# Reading the Interface of a Sigma-70 Minibinder

The target is RNA polymerase subunit sigma-70, possibly only one domain of it.

Target sequence: MNLIRFIPATRKTGLAAFETELLALLPRLRRFARSLTHDGADADDLCQVTIEKALIARGSWQAGTRLDSWMYRIMRNAWIDTARARSRAAETFVAEEAGLGVGRAGHAEARVALNEVDAAMRTLPDEQREAVALVLVEGFAYKEAAEILDIPMGTLTSRLVRGRQALMARLGEAA

Starting binder sequence: MDDEEKAKKLLSQAKKELEEALKNPNPKLKIKLLAQYYVSESENYGYDEKISKEIKEAVKKYLEKF

Structure prediction before any mutation:
Amino acid sequence: MNLIRFIPATRKTGLAAFETELLALLPRLRRFARSLTHDGADADDLCQVTIEKALIARGSWQAGTRLDSWMYRIMRNAWIDTARARSRAAETFVAEEAGLGVGRAGHAEARVALNEVDAAMRTLPDEQREAVALVLVEGFAYKEAAEILDIPMGTLTSRLVRGRQALMARLGEAA
Amino acid sequence: MDDEEKAKKLLSQAKKELEEALKNPNPKLKIKLLAQYYVSESENYGYDEKISKEIKEAVKKYLEKF
């Protein structure tokens, strides 16, 4: 007697498509996480939390809509809930390990310019940094970025203007 | 995907985004932000020194437009 084997042919189609799109977004999500956090390890943790939350909430994503906007919203909310709270506790006092970020010291002369860009982003208030990251780095339209941040467009625009001005002031001296 | 293929993909993506950045209202600032990311990625993943150099040259090319 042969064992009847039923392989549900379509049970993975929707899940596989979601996971494929999610994997394609990981580099962009990691880039956004690095702009939200100040530490690569924290960025990797934020990415992992974001993926876990997205898998749990997958049923609430409407297929055919922009997965990137949905994922960025999840990441930003996760950052607020956990990483920002930890970062605020650390900011109660000047961080003692606030030395230079890890890197390959002496590897490239472009390293000076990279350090200045990174430092300029790190000095922005959180609200300005997330707006700059979404619009200027990640290329979201203003409306999409405002929806991701759950703020009015006027607030987004104000944060962008201030963030750009602060970056230009600092990097103009370095340029 | 092996390291060489990842590196070629990173270089291709960098050139595409840098060219698109010229259309940004603040092209110099966006190019600097993208440059920080791509050079950092090329150094952090142990890509071939040739590919890392090509990324740095691409970044320099776009910055020199200003």

Every structure here is computed, and so is every effect on binding, judged from how a structure prediction model rates the interface; nothing is measured.

## Helix 2 and its partner, helix 1

Problem: The binder's Leu34 sits in helix 2 and only grazes the target's Arg31 and Val137. If L34F were made, would you predict a stronger or a weaker binder?

Solution: Weaker, by a wide margin in the prediction, so the starting design remains the best design so far. The mutant has no reliably placed interface. Since Leu34 hardly meets the target, its contacts explain little; perhaps the larger Phe ring simply does not fit there.

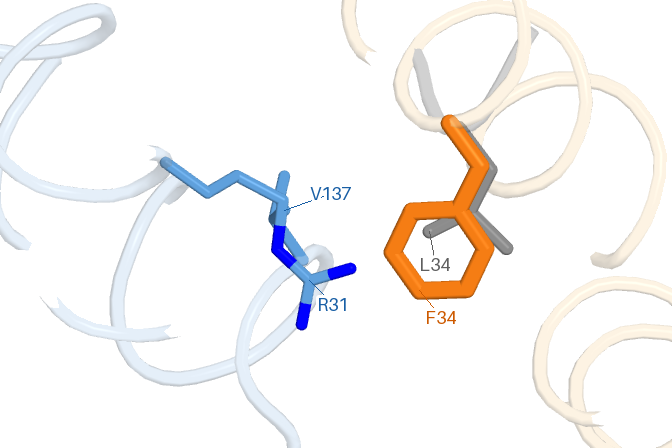
Close-up of L34F, with the old side chain in gray, the new one in orange and the target's Arg31 and Val137 in blue. The close-ups each come from a single predicted structure, whose polar contacts are dashed; the text goes by what most predictions agree on, which may be fewer bonds.

Problem: Three substitutions now come together: E17R/L34V/E41D. Glu17, in helix 1, forms a salt bridge with the target's Arg31. Glu41, in helix 2, does the same with the target's Arg30 and Arg34, while Leu34 makes only slight contact. How is predicted binding affected?

Solution: Very negatively, and the mutant is set aside. The model again cannot place the binder with confidence. E17R puts a positive charge where a negative one faced an arginine, which probably hurts, but the three changes cannot be told apart.

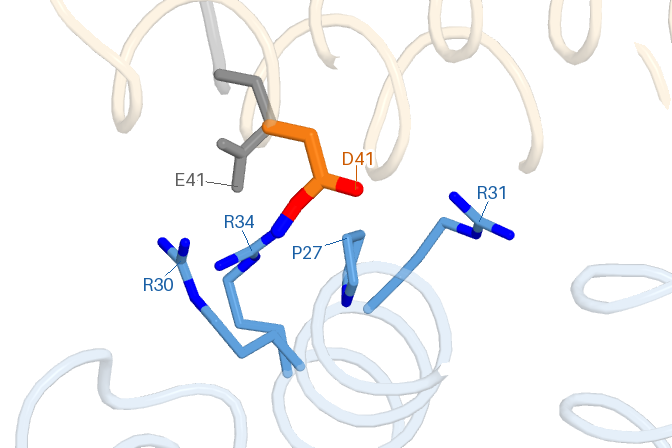
Close-up of E41D with the target's Pro27, Arg30, Arg31 and Arg34.

Problem: Leu29, near the start of helix 2, packs against the target's Leu136, Arg164 and Leu167. Does L29Y impair predicted binding to the target?

Solution: Yes, severely, and Leu29 stays. No dependable interface is predicted for the mutant. Tyr is bulkier than Leu and carries a polar hydroxyl, so it is likely a poor match for a site lined largely by leucines.

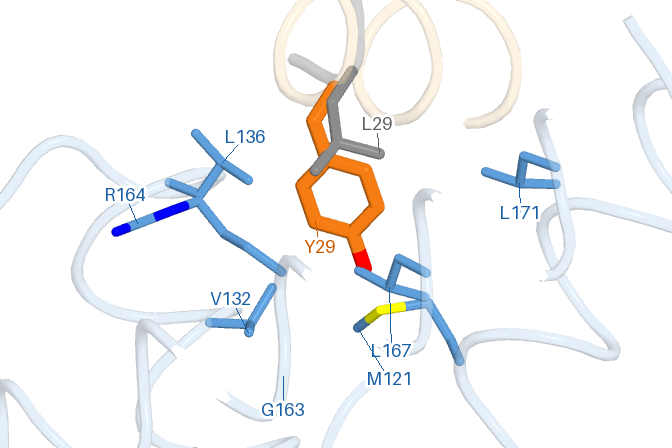
Close-up of L29Y, the mutant laid onto the earlier design's pose, with the target's Met121, Val132, Leu136, Gly163, Arg164, Leu167 and Leu171.

## From the loop before helix 2 to the helix's middle

Problem: Asn26 lies in the loop leading into helix 2, just within reach of the target's Arg164 and Met168. How would N26D change the predicted interaction with the target?

Solution: It would strengthen it, and the mutant becomes the best design so far. Asp26 now packs against the target's Arg164 and forms a salt bridge with it. The likely reason is charge: a neutral side chain gives way to a negative one beside an arginine.

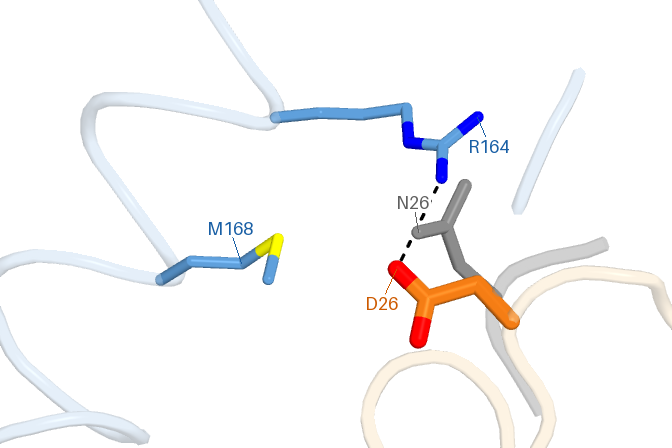
Close-up of N26D with the target's Arg164 and Met168.

Problem: Take K30R/S40N, both in helix 2. Lys30 packs against the target's Leu136; Ser40 has no lasting contact with the target. Would you predict a stronger or a weaker binder?

Solution: Stronger, and both substitutions are carried forward. The binder's Arg30 keeps its contact with the target's Leu136 and adds a hydrogen bond to the backbone of the target's Val135. Asn40 still makes no steady contact. The new hydrogen bond plausibly helps, though the pair was never separated.

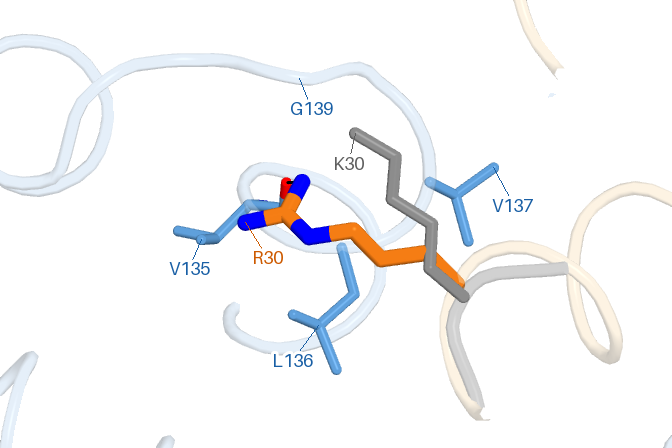
Close-up of K30R with the target's Val135, Leu136, Val137 and Gly139.

Problem: Gln36, in the middle of helix 2, packs against the target's Leu114, Val117 and Asp118. Ser42, further along, touches nothing steadily. How is predicted binding affected by Q36A/S42V?

Solution: Positively, giving a new best design so far. Ala36 keeps the target's Leu114 and Val117 but lets go of Asp118, and Val42 remains without a target contact. Elsewhere, Leu10 now packs against the target's Pro27, Gln13 against its Arg28, and Glu41 pairs with its Arg30. A small, nonpolar Ala may suit the Leu and Val better, but S42V could share the credit.

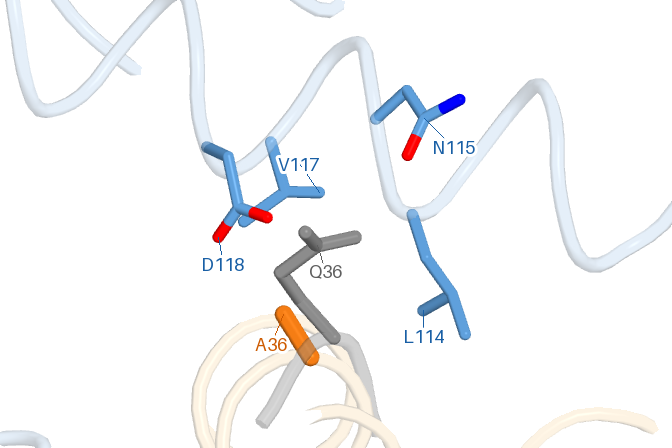
Close-up of Q36A with the target's Leu114, Asn115, Val117 and Asp118.

## The central turns of helix 2

Problem: Tyr37 packs against the target's Arg31, Arg34 and Val137, and Glu43 forms a salt bridge with its Arg111. Does Y37R/E43L impair predicted binding?

Solution: Yes, heavily, so neither substitution is kept. The binder shifts on the target. Arg37 still packs against the target's Arg31 and Val137, but now sets like charge beside that arginine; Leu43 touches Arg111 without a salt bridge. Helix 1 also loses its contacts with the target's Pro27, Arg28 and Arg31. Both changes remove something favorable near a positive charge, and the result cannot be assigned to either one.

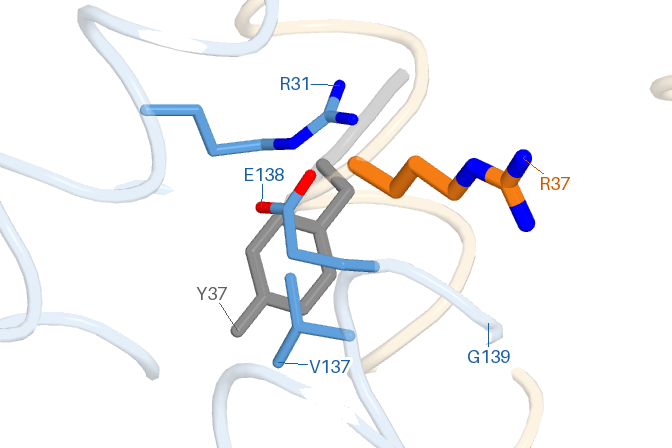
Close-up of Y37R, the old binder laid onto the new pose, with the target's Arg31, Val137, Glu138 and Gly139.

Problem: Ala36 rests on the target's Leu114 and Val117, and Asn40 on its Arg34. How would A36Q/N40M change the predicted interaction?

Solution: It likely wouldn't; the mutant is comparable, and the best design so far stands. Gln36 regains the target's Asp118 while keeping Leu114 and Val117, and Met40 still packs against Arg34. Tyr47, however, loses its hydrogen bond to the target's Arg30. These small gains and losses may simply offset one another.

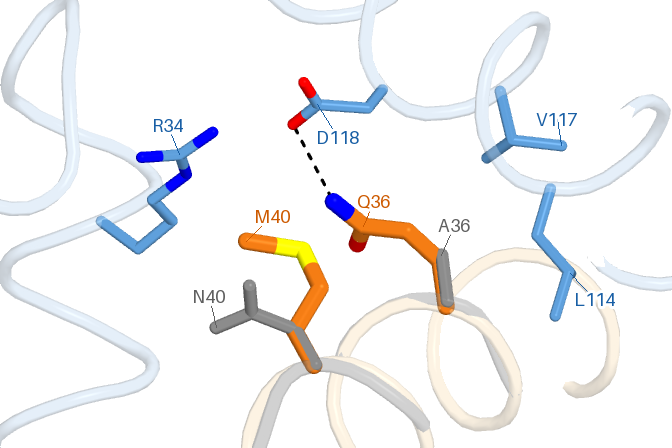
Close-up of A36Q/N40M with the target's Arg34, Leu114, Val117 and Asp118.

Problem: Leu33 packs against the target's Met121, Leu136 and Val137, while Glu43 holds its salt bridge with the target's Arg111. If L33P/E43L were made, would the predicted binder be stronger or weaker?

Solution: Much weaker, and the mutant is dropped. No trustworthy interface is predicted. Proline tends to break helices, and position 33 lies within one, so L33P is a natural suspect, though E43L also costs a charged partner.

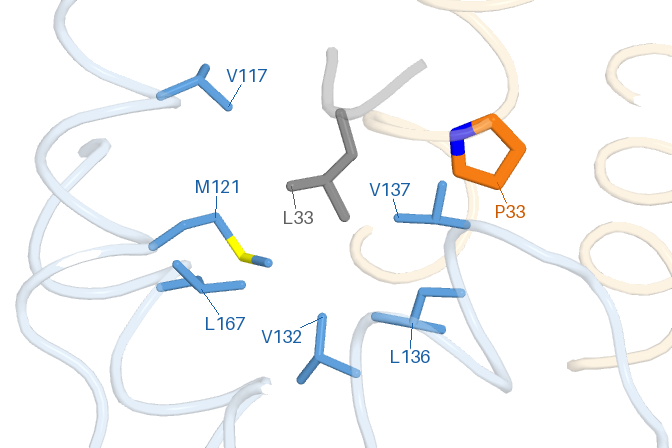
Close-up of L33P, the mutant laid onto the earlier design's pose, with the target's Val117, Met121, Val132, Leu136, Val137 and Leu167.

## The two ends of helix 2

Problem: Tyr47, in the loop after helix 2, hydrogen-bonds to the target's Arg30. How is predicted binding affected by Y47R?

Solution: Very negatively, and Tyr47 stays. Arg47 has no steady contact with the target, and helix 1 loses its packing on the target's Pro27 and Arg28. The likely reason is charge: a second arginine is an unwelcome neighbor for the target's Arg30.

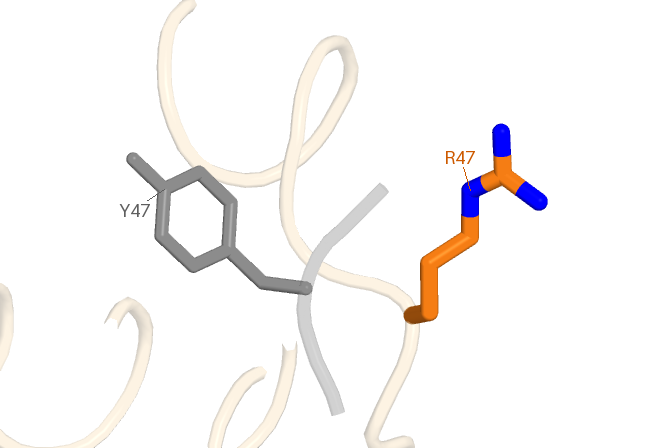
Close-up of Y47R, the old binder laid onto the new pose, with no target residue close enough to be drawn.

Problem: Consider D26E/K32P/N40S. Asp26 pairs with the target's Arg164, Lys32 forms a salt bridge with its Glu173, and Asn40 packs against its Arg34. Does the combination impair predicted binding?

Solution: Yes, badly, and nothing is carried forward. Glu26 keeps the salt bridge with Arg164 and also reaches the target's Leu136. Pro32 loses contact altogether, and Ser40 only skims Arg34. Proline in a helix, with a salt bridge lost, is the likeliest cause, but the trio was not tested apart.

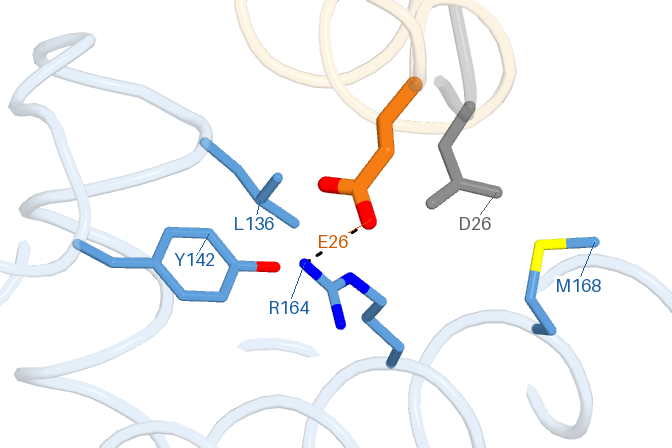
Close-up of D26E with the target's Leu136, Tyr142, Arg164 and Met168.

Problem: Now take R30L/K32L/V39Y. The binder's Arg30 packs against the target's Leu136 and hydrogen-bonds to the backbone of Val135; Lys32 pairs with Glu173; Val39 packs against Leu114. How would the predicted interaction change?

Solution: It would weaken greatly, so the best design so far is unchanged. The model finds no reliable placement. Two leucines cannot replace the polar contacts of Arg30 and Lys32, which may matter, but the larger Tyr39 could be as much to blame.

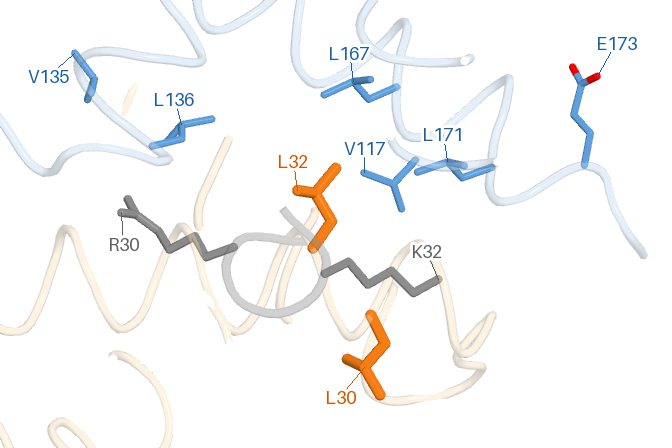
Close-up of R30L/K32L with the target's Val117, Val135, Leu136, Leu167, Leu171 and Glu173.

## Positions 36 and 37, then helix 1

Problem: Ala36 packs against the target's Leu114 and Val117. If A36N were made alone, would you predict a stronger or a weaker binder?

Solution: Weaker, though not drastically, and Ala36 is retained. Asn36 keeps Val117 and reaches Asp118 but gives up Leu114. A polar side chain probably suits this greasy spot less well than Ala.

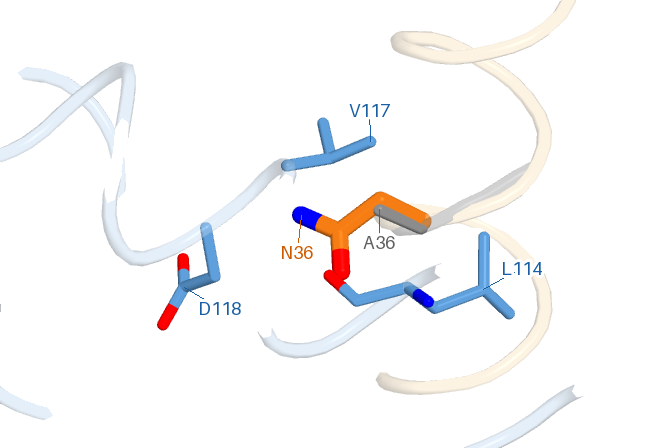
Close-up of A36N with the target's Leu114, Val117 and Asp118.

Problem: Tyr37 still packs against the target's Arg31, Arg34 and Val137. How is predicted binding affected by Y37W?

Solution: It isn't, really; the two are comparable, and Tyr37 stays in the best design so far. Trp37 keeps Arg31, gains Pro27, and gives up Arg34 and Val137. Another large aromatic ring can apparently do a similar job.

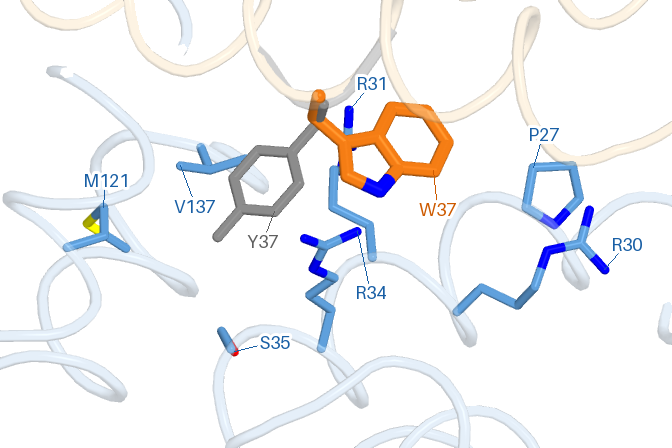
Close-up of Y37W with the target's Pro27, Arg30, Arg31, Arg34, Ser35, Met121 and Val137.

Problem: K6R/K9A/I51S changes two residues in helix 1 and one in helix 3, none with a steady target contact. Does it impair predicted binding?

Solution: No, it improves it, and all three substitutions are adopted. The binder's Arg6 now lies near the target's Arg30, a like-charge pairing that should not help. Tyr37 gains the target's Leu114 and Val117, and Asn40 gains Leu114, while Leu29 and Leu33 lose their contacts with Leu136 and Leu33 also leaves Met121. The contacts do not explain the gain, and no single substitution can claim it.

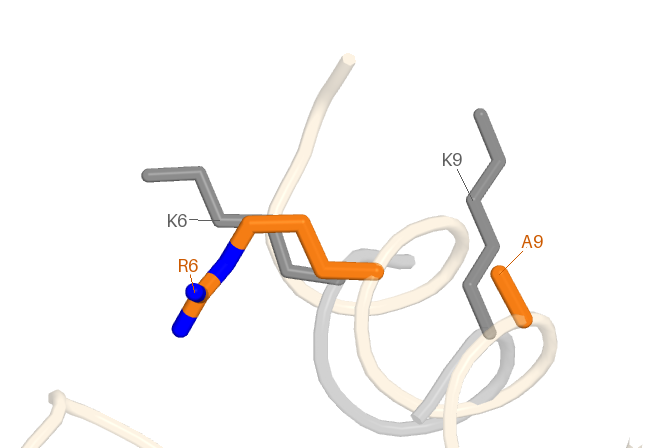
Close-up of K6R/K9A, with no target residue close enough to be drawn.

## Positions 37 and 41 beside the target's arginines

Problem: Tyr37 now packs against the target's Arg31, Arg34, Ser35, Leu114, Val117 and Val137. Glu41 packs against Pro27 and forms a salt bridge with Arg30. How would Y37R/E41Q change the predicted interaction?

Solution: It would weaken it greatly, and the mutant is rejected. The pose moves. Arg37 finds a hydrogen bond to the target's Ser35 and a salt bridge with Asp118, yet keeps only Arg31 of its former packing partners. Gln41 still touches Pro27 but, being neutral, has no salt bridge. The losses seem to outweigh the new polar contacts, with the two changes inseparable.

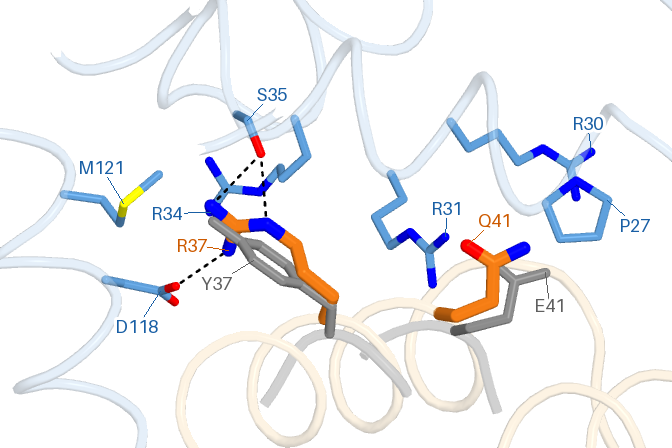
Close-up of Y37R/E41Q with the target's Pro27, Arg30, Arg31, Arg34, Ser35, Asp118 and Met121.

Problem: This time position 37 is shortened in Y37V/K56A. Tyr37 has the same broad contacts as before; Lys56, in helix 3, just brushes the target's His107. Would you predict a stronger or a weaker binder?

Solution: Far weaker, so both original residues stay. Val37 keeps only the target's Arg31, Ala56 touches nothing, and the binder shifts. Val is much smaller than Tyr and has no ring, which probably accounts for the lost packing, although K56A came along with it.

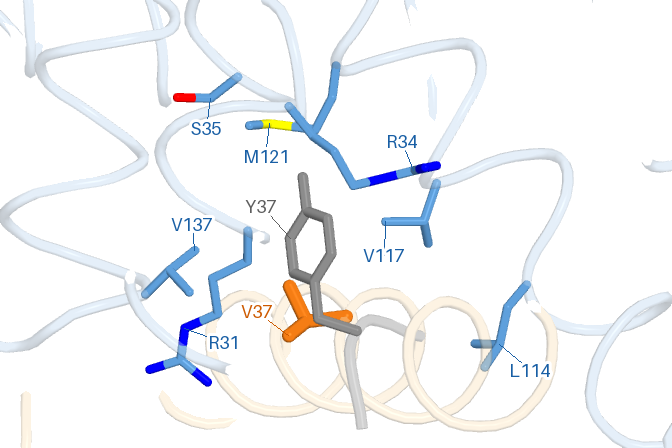
Close-up of Y37V with the target's Arg31, Arg34, Ser35, Leu114, Val117, Met121 and Val137.

Problem: Glu41 packs against the target's Pro27 and forms a salt bridge with its Arg30. How is predicted binding affected by E41M on its own?

Solution: Strongly and negatively; Glu41 is kept. Met41 has no steady target contact, the pose shifts, and helix 1 loses its hold on the target's Pro27 and Arg28. Met is uncharged and cannot pair with Arg30, the likely root of the trouble.

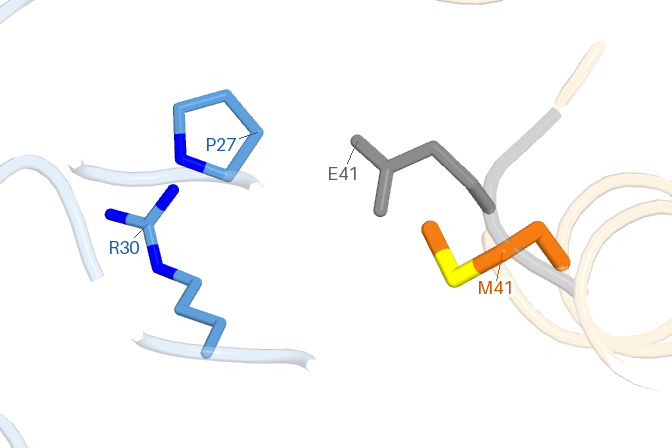
Close-up of E41M with the target's Pro27 and Arg30.

## What this target wants from a binder

The best design overall is the one that took up K6R/K9A/I51S, on top of N26D, K30R/S40N and Q36A/S42V. It is predicted to be far better than the start.

Final binder sequence: MDDEERAKALLSQAKKELEEALKNPDPKLRIKLLAAYYVNEVENYGYDEKSSKEIKEAVKKYLEKF

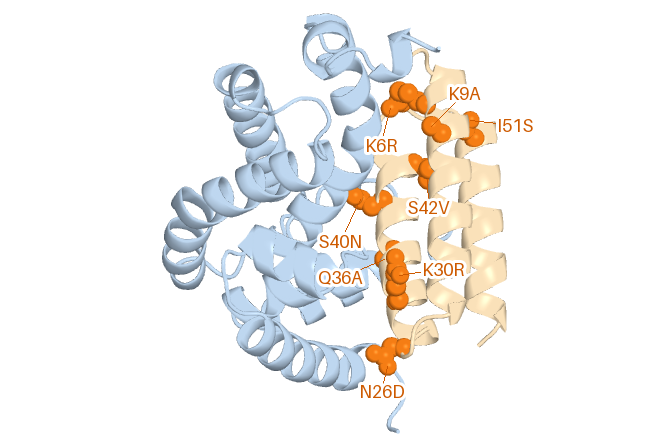
The whole final complex, with the target in pale blue, the binder in pale orange, and side chains that differ from the start as orange spheres.

The predictions favor a binder whose helix 2 carries most of the interface. Position 29 wants Leu, against the target's Leu167, Met168 and Leu171; Tyr fails there alone. Leu33 also serves a nonpolar patch, though its only replacement, Pro, came with another change. Position 37 favors a large aromatic: Trp matches Tyr, while Arg and Val do far worse, always in company. Position 36 favors small, nonpolar Ala over Asn; Gln is less clear, being tolerated alongside N40M.

Around this core, the target's arginines call for negative charge. Asp26 answers Arg164, and Glu41 answers Arg30, where Met alone is very costly. Glu17 faces Arg31, but its role was never isolated. Tyr47 is better not exchanged for Arg, even though it has no steady target contact in the final design. Leu34 is best not enlarged to Phe, despite its slight contact.

What to avoid, on these predictions, is added positive charge facing the target's arginines, loss of the acids that pair with them, and, more tentatively, proline within helix 2.